# Fitting a nanobody to a DUF4942 protein

The site on this DUF4942 domain-containing protein from Gammaproteobacteria posed a mixed chemical problem. Its helices and loops placed methionine, tryptophan and proline among glutamates and other polar residues. A binder had to cover the greasy surfaces while leaving the polar groups either hydrogen-bonded or open to water.

Target sequence: MIIEQFINEKITQIRAYITAVINHSLHYTELDKFVENTMAEWTLLQVSDETPNNARERVFWHIMHELSLHSANELDYDLYLKSEISTCLEFFSGTGSYPIDCIGWRPIP

Starting nanobody sequence: QVQLVESGGGLVQPGGSLRLSCAASGFTFKFLLFNWYRQVPGQGLEWVTSILSSGKTRYADSVKGRFTVSRDNPKSTVSLQMNSLKPEDTGVYYCMALSRGRLFWSHWGQGTQVTVSS

Backbone model:
């Protein structure tokens, strides 16, 4: 319940942030800040079970892991990253397939 | 190799103050956030405070107004100023740093003992 609400709210927010950064209506540092704030909130939940509840949560954590490994400004020039992230967004919208190489484990800080 | 070392713990009387430090050393220093936790005997870890790379801070209700987390110049350190200490603050205090990378790497110190007793 609490975890599911957290994930659903963050999915809605991260979709908006990524879309805005890709469209250049938001500076990429705001997406970096979103990732930072999301992780701070996540650590407060003190979750110990690394297994996500469903496919939507797996895709959410996959995006978070990619944005942790790469800076958000790489969305401007890394075509593979942008394509991978776009596939995840299409999954959330209901128009795309589950990403094949999704690494969607929960961080356990 | 990242290592975190806490220091500044000790014995203090109720109403006293202590300042803990968490010194980060090694290869990588770009952290998303630092958290302080404490372990009271017979209980699990309790989150105490966070400081984010942006400078934003958050505090557990039990320590608001008494504890202040800050960055210490110039040592790549985070400090926890603990004022108006109570016996309930007794425990082992751990710092944790969360860094960028796949799975958001967490790095933990070994802990420093804080004892508040008359």
């Amino acid at each position: 319940m609490i975890i599911e609400q957290f994930i659903n709210e963050k999915i809605t927010q991260i979709r908006a942030y990524i879309t805005a950064v890709i469209n250049h209506s938001l500076h990429y540092t705001e997406l970096d800040k979103f990732v930072e704030n999301t992780m701070a909130e996540w650590t407060l939940l003190q979750v110990s079970d690394e297994t996500p509840n469903n496919a939507r949560e797996r895709v959410f954590w996959h995006i978070m892991h990619e944005l942790s490994l790469h800076s958000a400004n790489e969305l401007d020039y890394d075509l593979y990253l942008k394509s991978e992230i776009s596939t995840c967004l299409e999954f959330f919208s209901g128009t795309g397939s589950y990403p094949i190489d999704c690494i969607g484990w929960r961080p356990i800080p | 190799q990242v290592q975190l070392v806490e220091s500044g713990g000790g014995l203090v009387q109720p109403g006293g103050s202590l300042r803990l430090s968490c010194a980060a050393s090694g290869f990588t220093f770009k952290f998303l956030l630092f958290n302080w936790y404490r372990q009271v005997p017979g209980q699990g870890l309790e989150w105490v405070t966070s400081i984010l790379s942006s400078g934003k801070t958050r505090y557990a209700d039990s320590v608001k107004g008494r504890f202040t987390v800050s960055r210490d110049n110039p040592k790549s350190t985070v400090s926890l100023q603990m004022n108006s200490l109570k016996p309930e603050d007794t425990g082992v205090y751990y710092c944790m740093a969360l860094s960028r990378g796949r799975l958001f790497w967490s790095h933990w110190g070994q802990g420093t003992q804080v004892t508040v007793s008359s």

Every structure and every effect on binding came from a prediction model, and none was measured. Numbering runs sequentially along each chain, without an antibody scheme. Each variant was built on the current lead, initially the starting nanobody, and compared with it.

## S53H

The predicted effect of S53H was negative. In the binder's CDR2, Ser53 had hydrogen-bonded to target Glu36 through both backbone and side chain. The bulkier histidine may have crowded that close approach, although the variant could not be placed reliably.

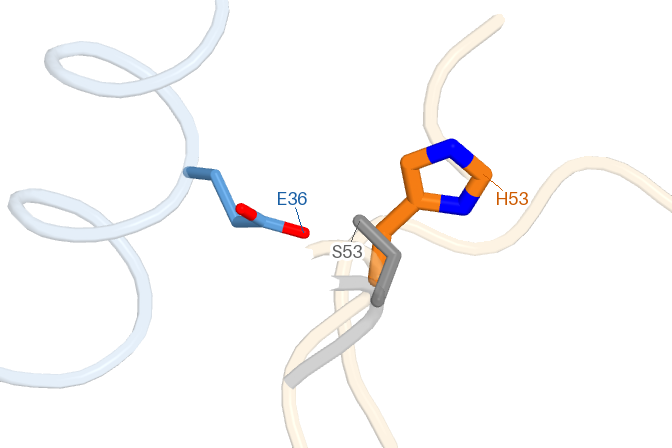
S53H beside target Glu36, with the old side chain gray, the new one orange and the target blue. Here and below, any dashes link polar atoms that lie close in one sampled model; the text counts only contacts that most of the models share.

## L33Q

L33Q was predicted to be severely damaging. Leu33 in CDR1 had rested against target Met39 and Ala40. No dependable arrangement emerged with glutamine, whose polar amide was probably a poor partner for those nonpolar side chains.

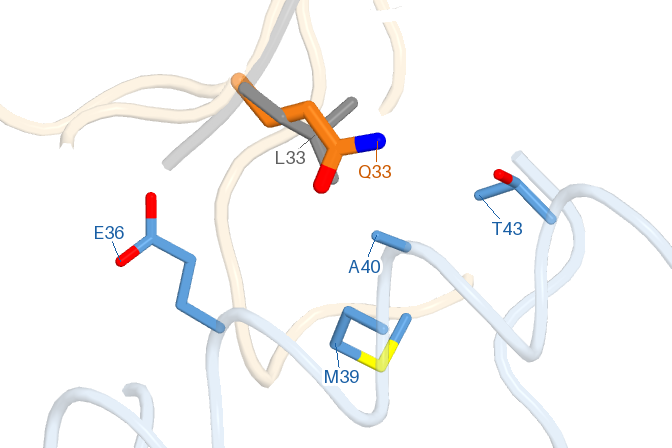
L33Q overlaid on the earlier pose, near target Glu36, Met39, Ala40 and Thr43.

## L32F and S53H

Together, L32F and S53H had a strongly negative predicted effect. Binder Leu32 had only grazed target Glu36, the hydrogen-bond partner of binder Ser53. The pair fared worse than histidine alone, suggesting that phenylalanine added a penalty, but the geometry was too uncertain to show how.

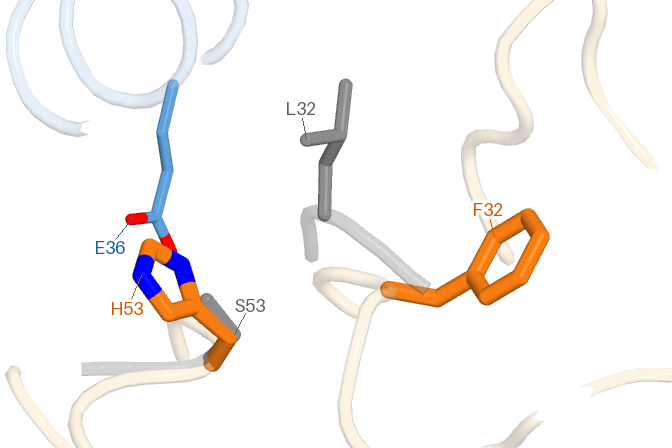
L32F and S53H overlaid on the earlier pose, beside target Glu36.

## L52H and R58F

The variant carrying L52H and R58F was predicted to be highly damaging to binding. In CDR2, Leu52 had lain against target Glu36 and Asn37, while Arg58 brushed target Glu41 and Leu44. Both became rigid rings, and the model found no convincing fit. Neither edit could be blamed separately.

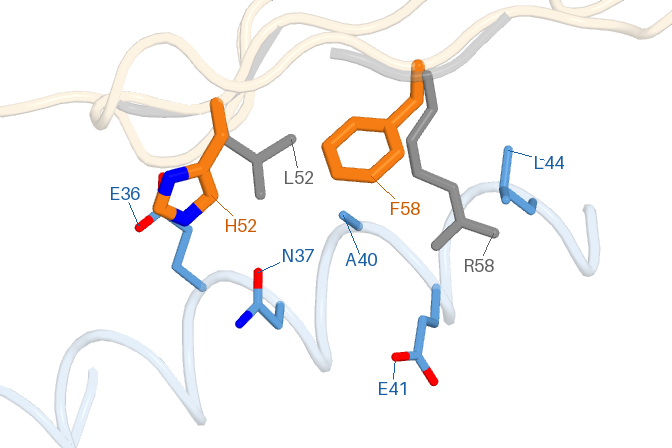
L52H and R58F overlaid on the earlier pose, near target Glu36, Asn37, Glu41 and Leu44.

## L52M

L52M had a negative predicted effect. Methionine kept the position hydrophobic, yet the packing against target Glu36 and Asn37 could no longer be modelled with confidence. Leucine's branched shape may therefore have mattered as well as its greasiness.

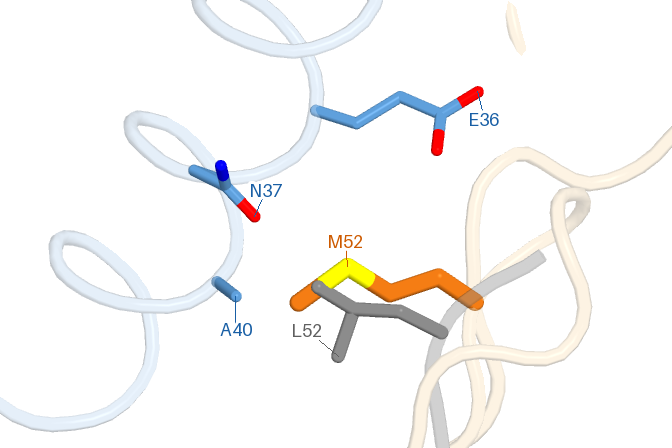
L52M beside target Glu36, Asn37 and Ala40.

## N35K, S54D, L98F and R102K

For N35K, S54D, L98F and R102K combined, the predicted effect was strongly negative. Binder Asn35 had hydrogen-bonded to target Thr43, and binder Leu98 had leaned on target Met39, while the other two positions made only glancing contacts. The new arrangement was unresolved. Burying a lysine at 35 or bringing an aspartate near target Glu36 could each have been costly.

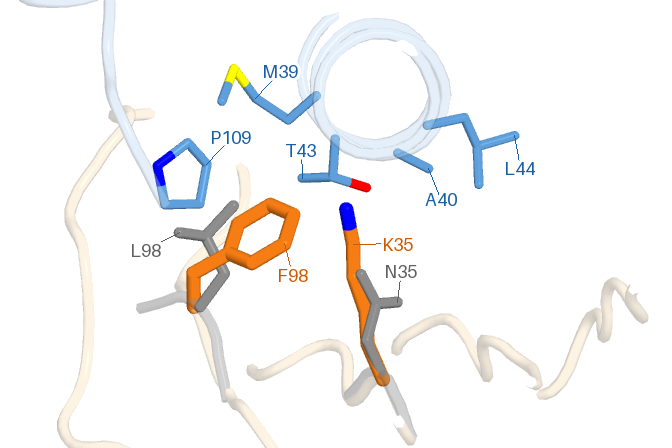
N35K and L98F overlaid on the earlier pose, near target Met39, Thr43 and Pro109.

## N35I, S53T, L103I and F104Y

N35I, S53T, L103I and F104Y were jointly predicted to be very damaging. They altered the binder's partners for target Thr43, Glu36, His65 and Trp105, and added a hydroxyl to a ring lodged against target Val35, Met39 and Met64. That hydroxyl or the extra branching near the backbone may have fitted badly, but no trustworthy structure distinguished the causes.

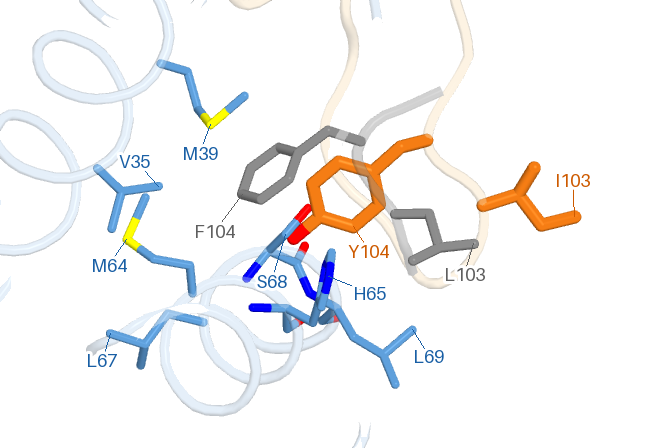
F104Y and L103I overlaid on the earlier pose, near target Met39, Met64, His65 and Ser68.

## S53H and R58Y

Pairing S53H with R58Y gave a strongly negative predicted effect. Besides replacing the serine that bonded to target Glu36, it removed a positive charge near target Glu41. Lost attraction might explain the larger penalty than with S53H alone, though the new contacts remained unknown.

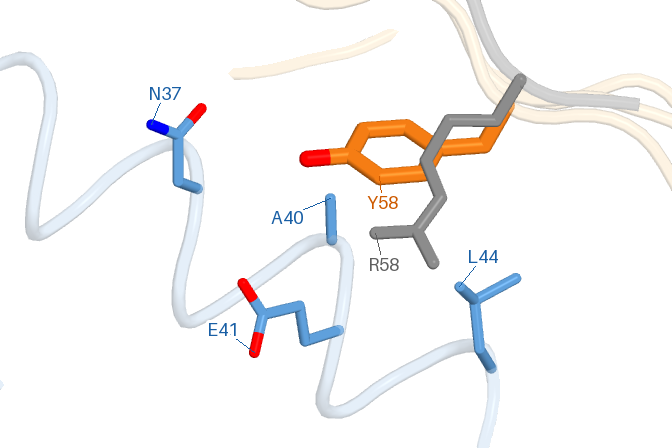
R58Y among target Asn37, Ala40, Glu41 and Leu44.

## S53G

S53G was predicted to be advantageous, and this variant replaced the starting nanobody as the current lead. Glycine gave up both hydrogen bonds and only skimmed target Glu36. Meanwhile, binder Leu32 settled against target Glu36 and Met39, although binder Arg100 lost its bond to target Leu67 and binder Phe104 left target Val35. Removing a side chain plausibly let the loops reseat, a reminder that a hydrogen bond can be worth less than the surrounding fit.

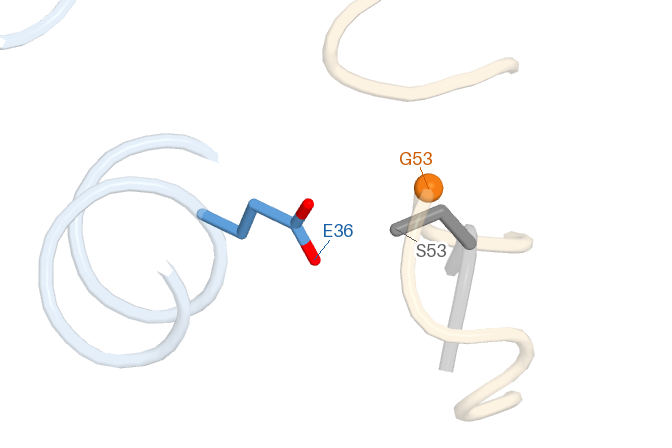
S53G beside target Glu36.

## R100L and G101R

R100L with G101R was predicted to be severely damaging. In CDR3, Arg100 had hydrogen-bonded to the backbone of target Ser68, and the backbone of binder Gly101 had bonded to the same residue. Leucine's side chain cannot donate such a bond, which perhaps contributed, but the variant had no credible placement.

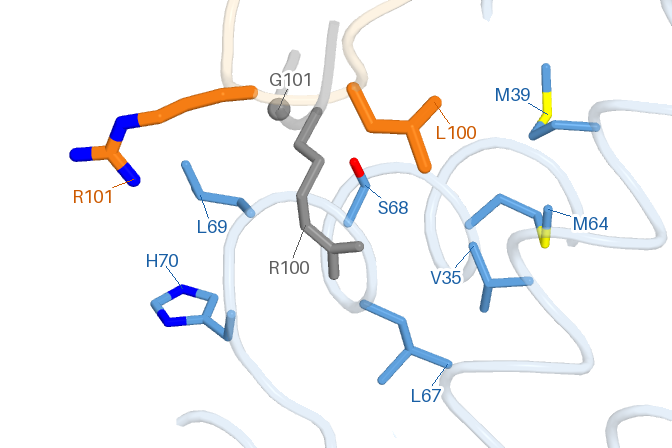
R100L and G101R overlaid on the earlier pose, near target Leu67, Ser68 and Leu69.

## L33T and R58E

The predicted effect of L33T plus R58E was strongly negative. In the current lead, Leu33 covered target Met39 and Ala40, and binder Arg58 formed a salt bridge with target Glu41. The new contacts were uncertain, but threonine offered less nonpolar surface and glutamate would be expected to repel its former partner.

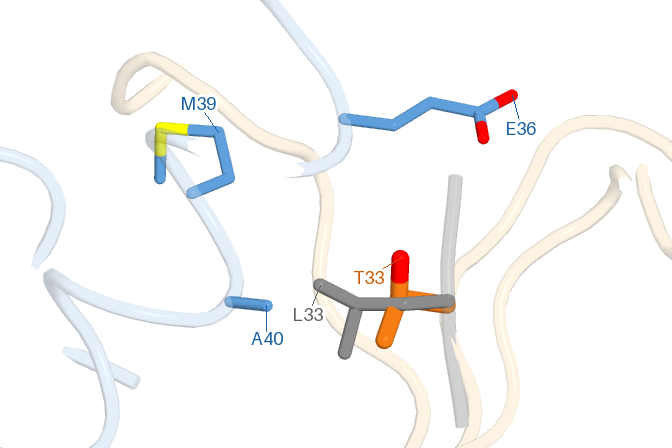
L33T overlaid on the earlier pose, near target Glu36, Met39 and Ala40.

## L98W

L98W had a positive predicted effect and joined S53G in the current lead. Leucine at this CDR3 position had contacted target Met39 and Pro109. Tryptophan kept both, reached target Pro107 and Ile108, and hydrogen-bonded to target Thr43. Its broad ring and NH donor apparently suited a greasy patch with a polar edge.

Elsewhere, binder Met96 met target Pro109, and binder Ser106 bonded to the backbone of target Ile108. Binder Asn35 and Ser54 lost hydrogen bonds to target Thr43 and Glu36, respectively.

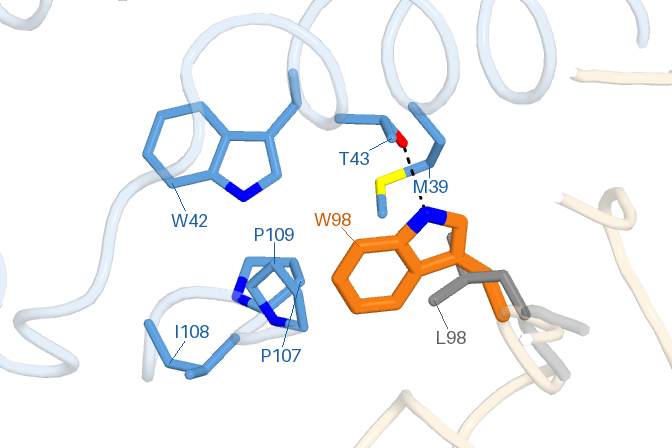
L98W among target Met39, Thr43, Pro107, Ile108 and Pro109.

## G101V and S106P

Introducing G101V and S106P was predicted to be highly damaging. Binder Val101 lost glycine's backbone bonds to target His65 and Ser68 and merely brushed target Leu69. Binder Pro106 stayed against target Pro109 but lacked serine's hydrogen bond to target Ile108. Binder Ser54 also lost a backbone bond to target Glu36. New packing by binder Leu103 and Phe104 evidently did not compensate, and proline may also have constrained the loop.

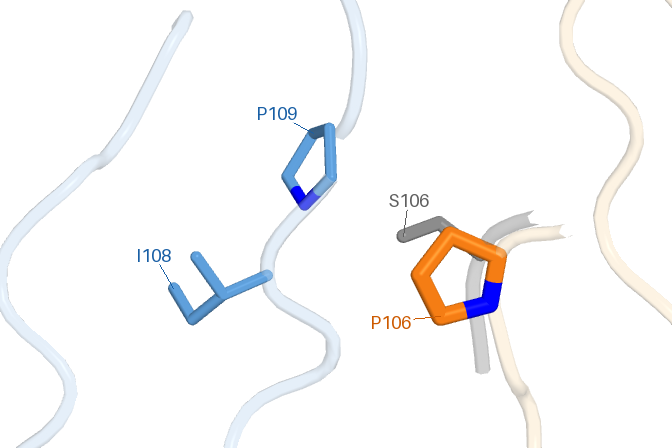
S106P beside target Ile108 and Pro109.

## L32I

For L32I, the predicted effect was strongly negative. Binder Leu32 had nestled against target Glu36 and Met39, whereas its isomer yielded no reliable complex. Moving the branch closer to the backbone probably spoiled the local fit.

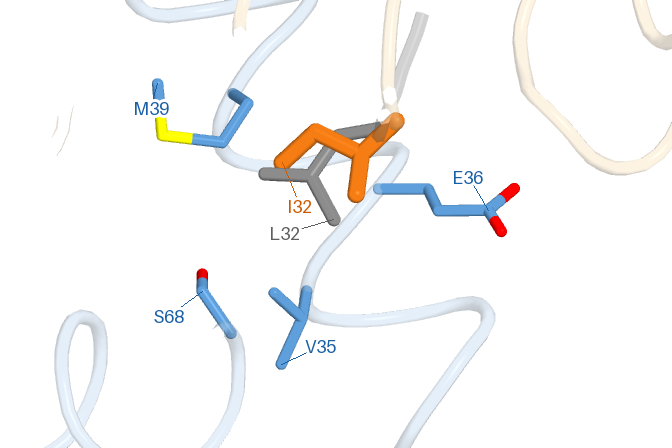
L32I near target Val35, Glu36, Met39 and Ser68.

## G101L and F104M

G101L and F104M together were predicted to be advantageous, and both entered the current lead. Binder Phe104 had by then retained only a faint contact with target Ile108. Methionine instead fitted among target Met39, Trp61, Met64, His65, Ser68 and Pro107, with a backbone bond to His65, against which binder Leu103 also settled.

Binder Leu101 surrendered glycine's backbone bonds and made little contact. The flexible methionine thus seemed the likelier contributor, although neither edit was tested alone.

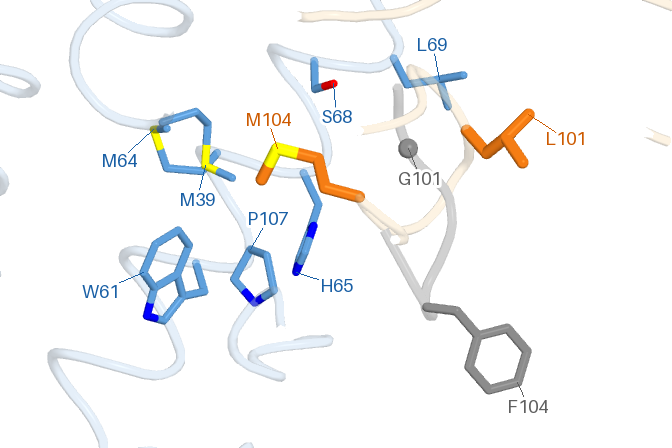
F104M and G101L, with the old binder overlaid on the new pose, near target Met39, Trp61, Met64 and His65.

## T28F, K56E, T57E and L103R

The combined predicted effect of T28F, K56E, T57E and L103R was positive, and all four were kept. Binder Arg103 preserved leucine's packing against target His65 and Ile103, added target Trp105, and formed a salt bridge with target Glu50. Arginine's hydrocarbon stem and charged tip plausibly served both needs.

Binder Arg58 also engaged target Asn37 and Ala40, and binder Arg102 met target Ile103. Binder positions 28 and 57 had no stable contacts and 56 only grazed target Asn37, so any contribution from them went unexplained.

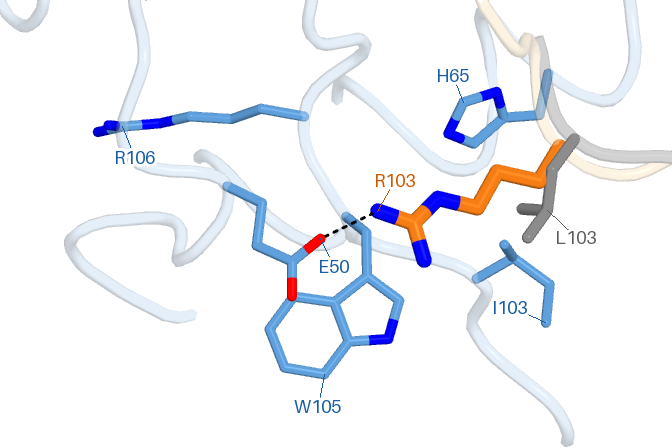
L103R among target Glu50, His65, Ile103 and Trp105.

## The resulting nanobody

The last variant was the best overall, with a strongly positive predicted effect relative to the start. It carried T28F, S53G, K56E, T57E, L98W, G101L, L103R and F104M.

Final sequence: QVQLVESGGGLVQPGGSLRLSCAASGFFFKFLLFNWYRQVPGQGLEWVTSILGSGEERYADSVKGRFTVSRDNPKSTVSLQMNSLKPEDTGVYYCMAWSRLRRMWSHWGQGTQVTVSS

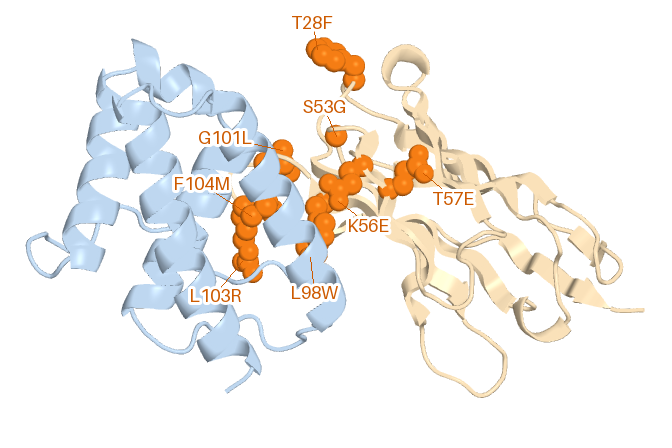
The final complex, with the target pale blue, the binder pale orange and the changed side chains as orange spheres.

## What this target asked of a binder

In CDR3, the predictions favored Trp98 spanning target Met39 and the Pro107 to Pro109 loop, with binder Ser106 bonding to that loop's backbone. They also favored, within combined edits, a flexible hydrophobic Met104 against the target helices and a long, cationic Arg103 reaching target Glu50.

Along the target helix around Glu36 to Ala40, they favored leucines at binder positions 32, 33 and 52, glycine at 53 and a retained arginine at 58. The changes to avoid were bulk at 53, polarity at 33 and even conservative reshaping at 32 or 52. Replacing binder Arg100 or putting proline at 106 also looked unfavorable, though each was tested only alongside another edit.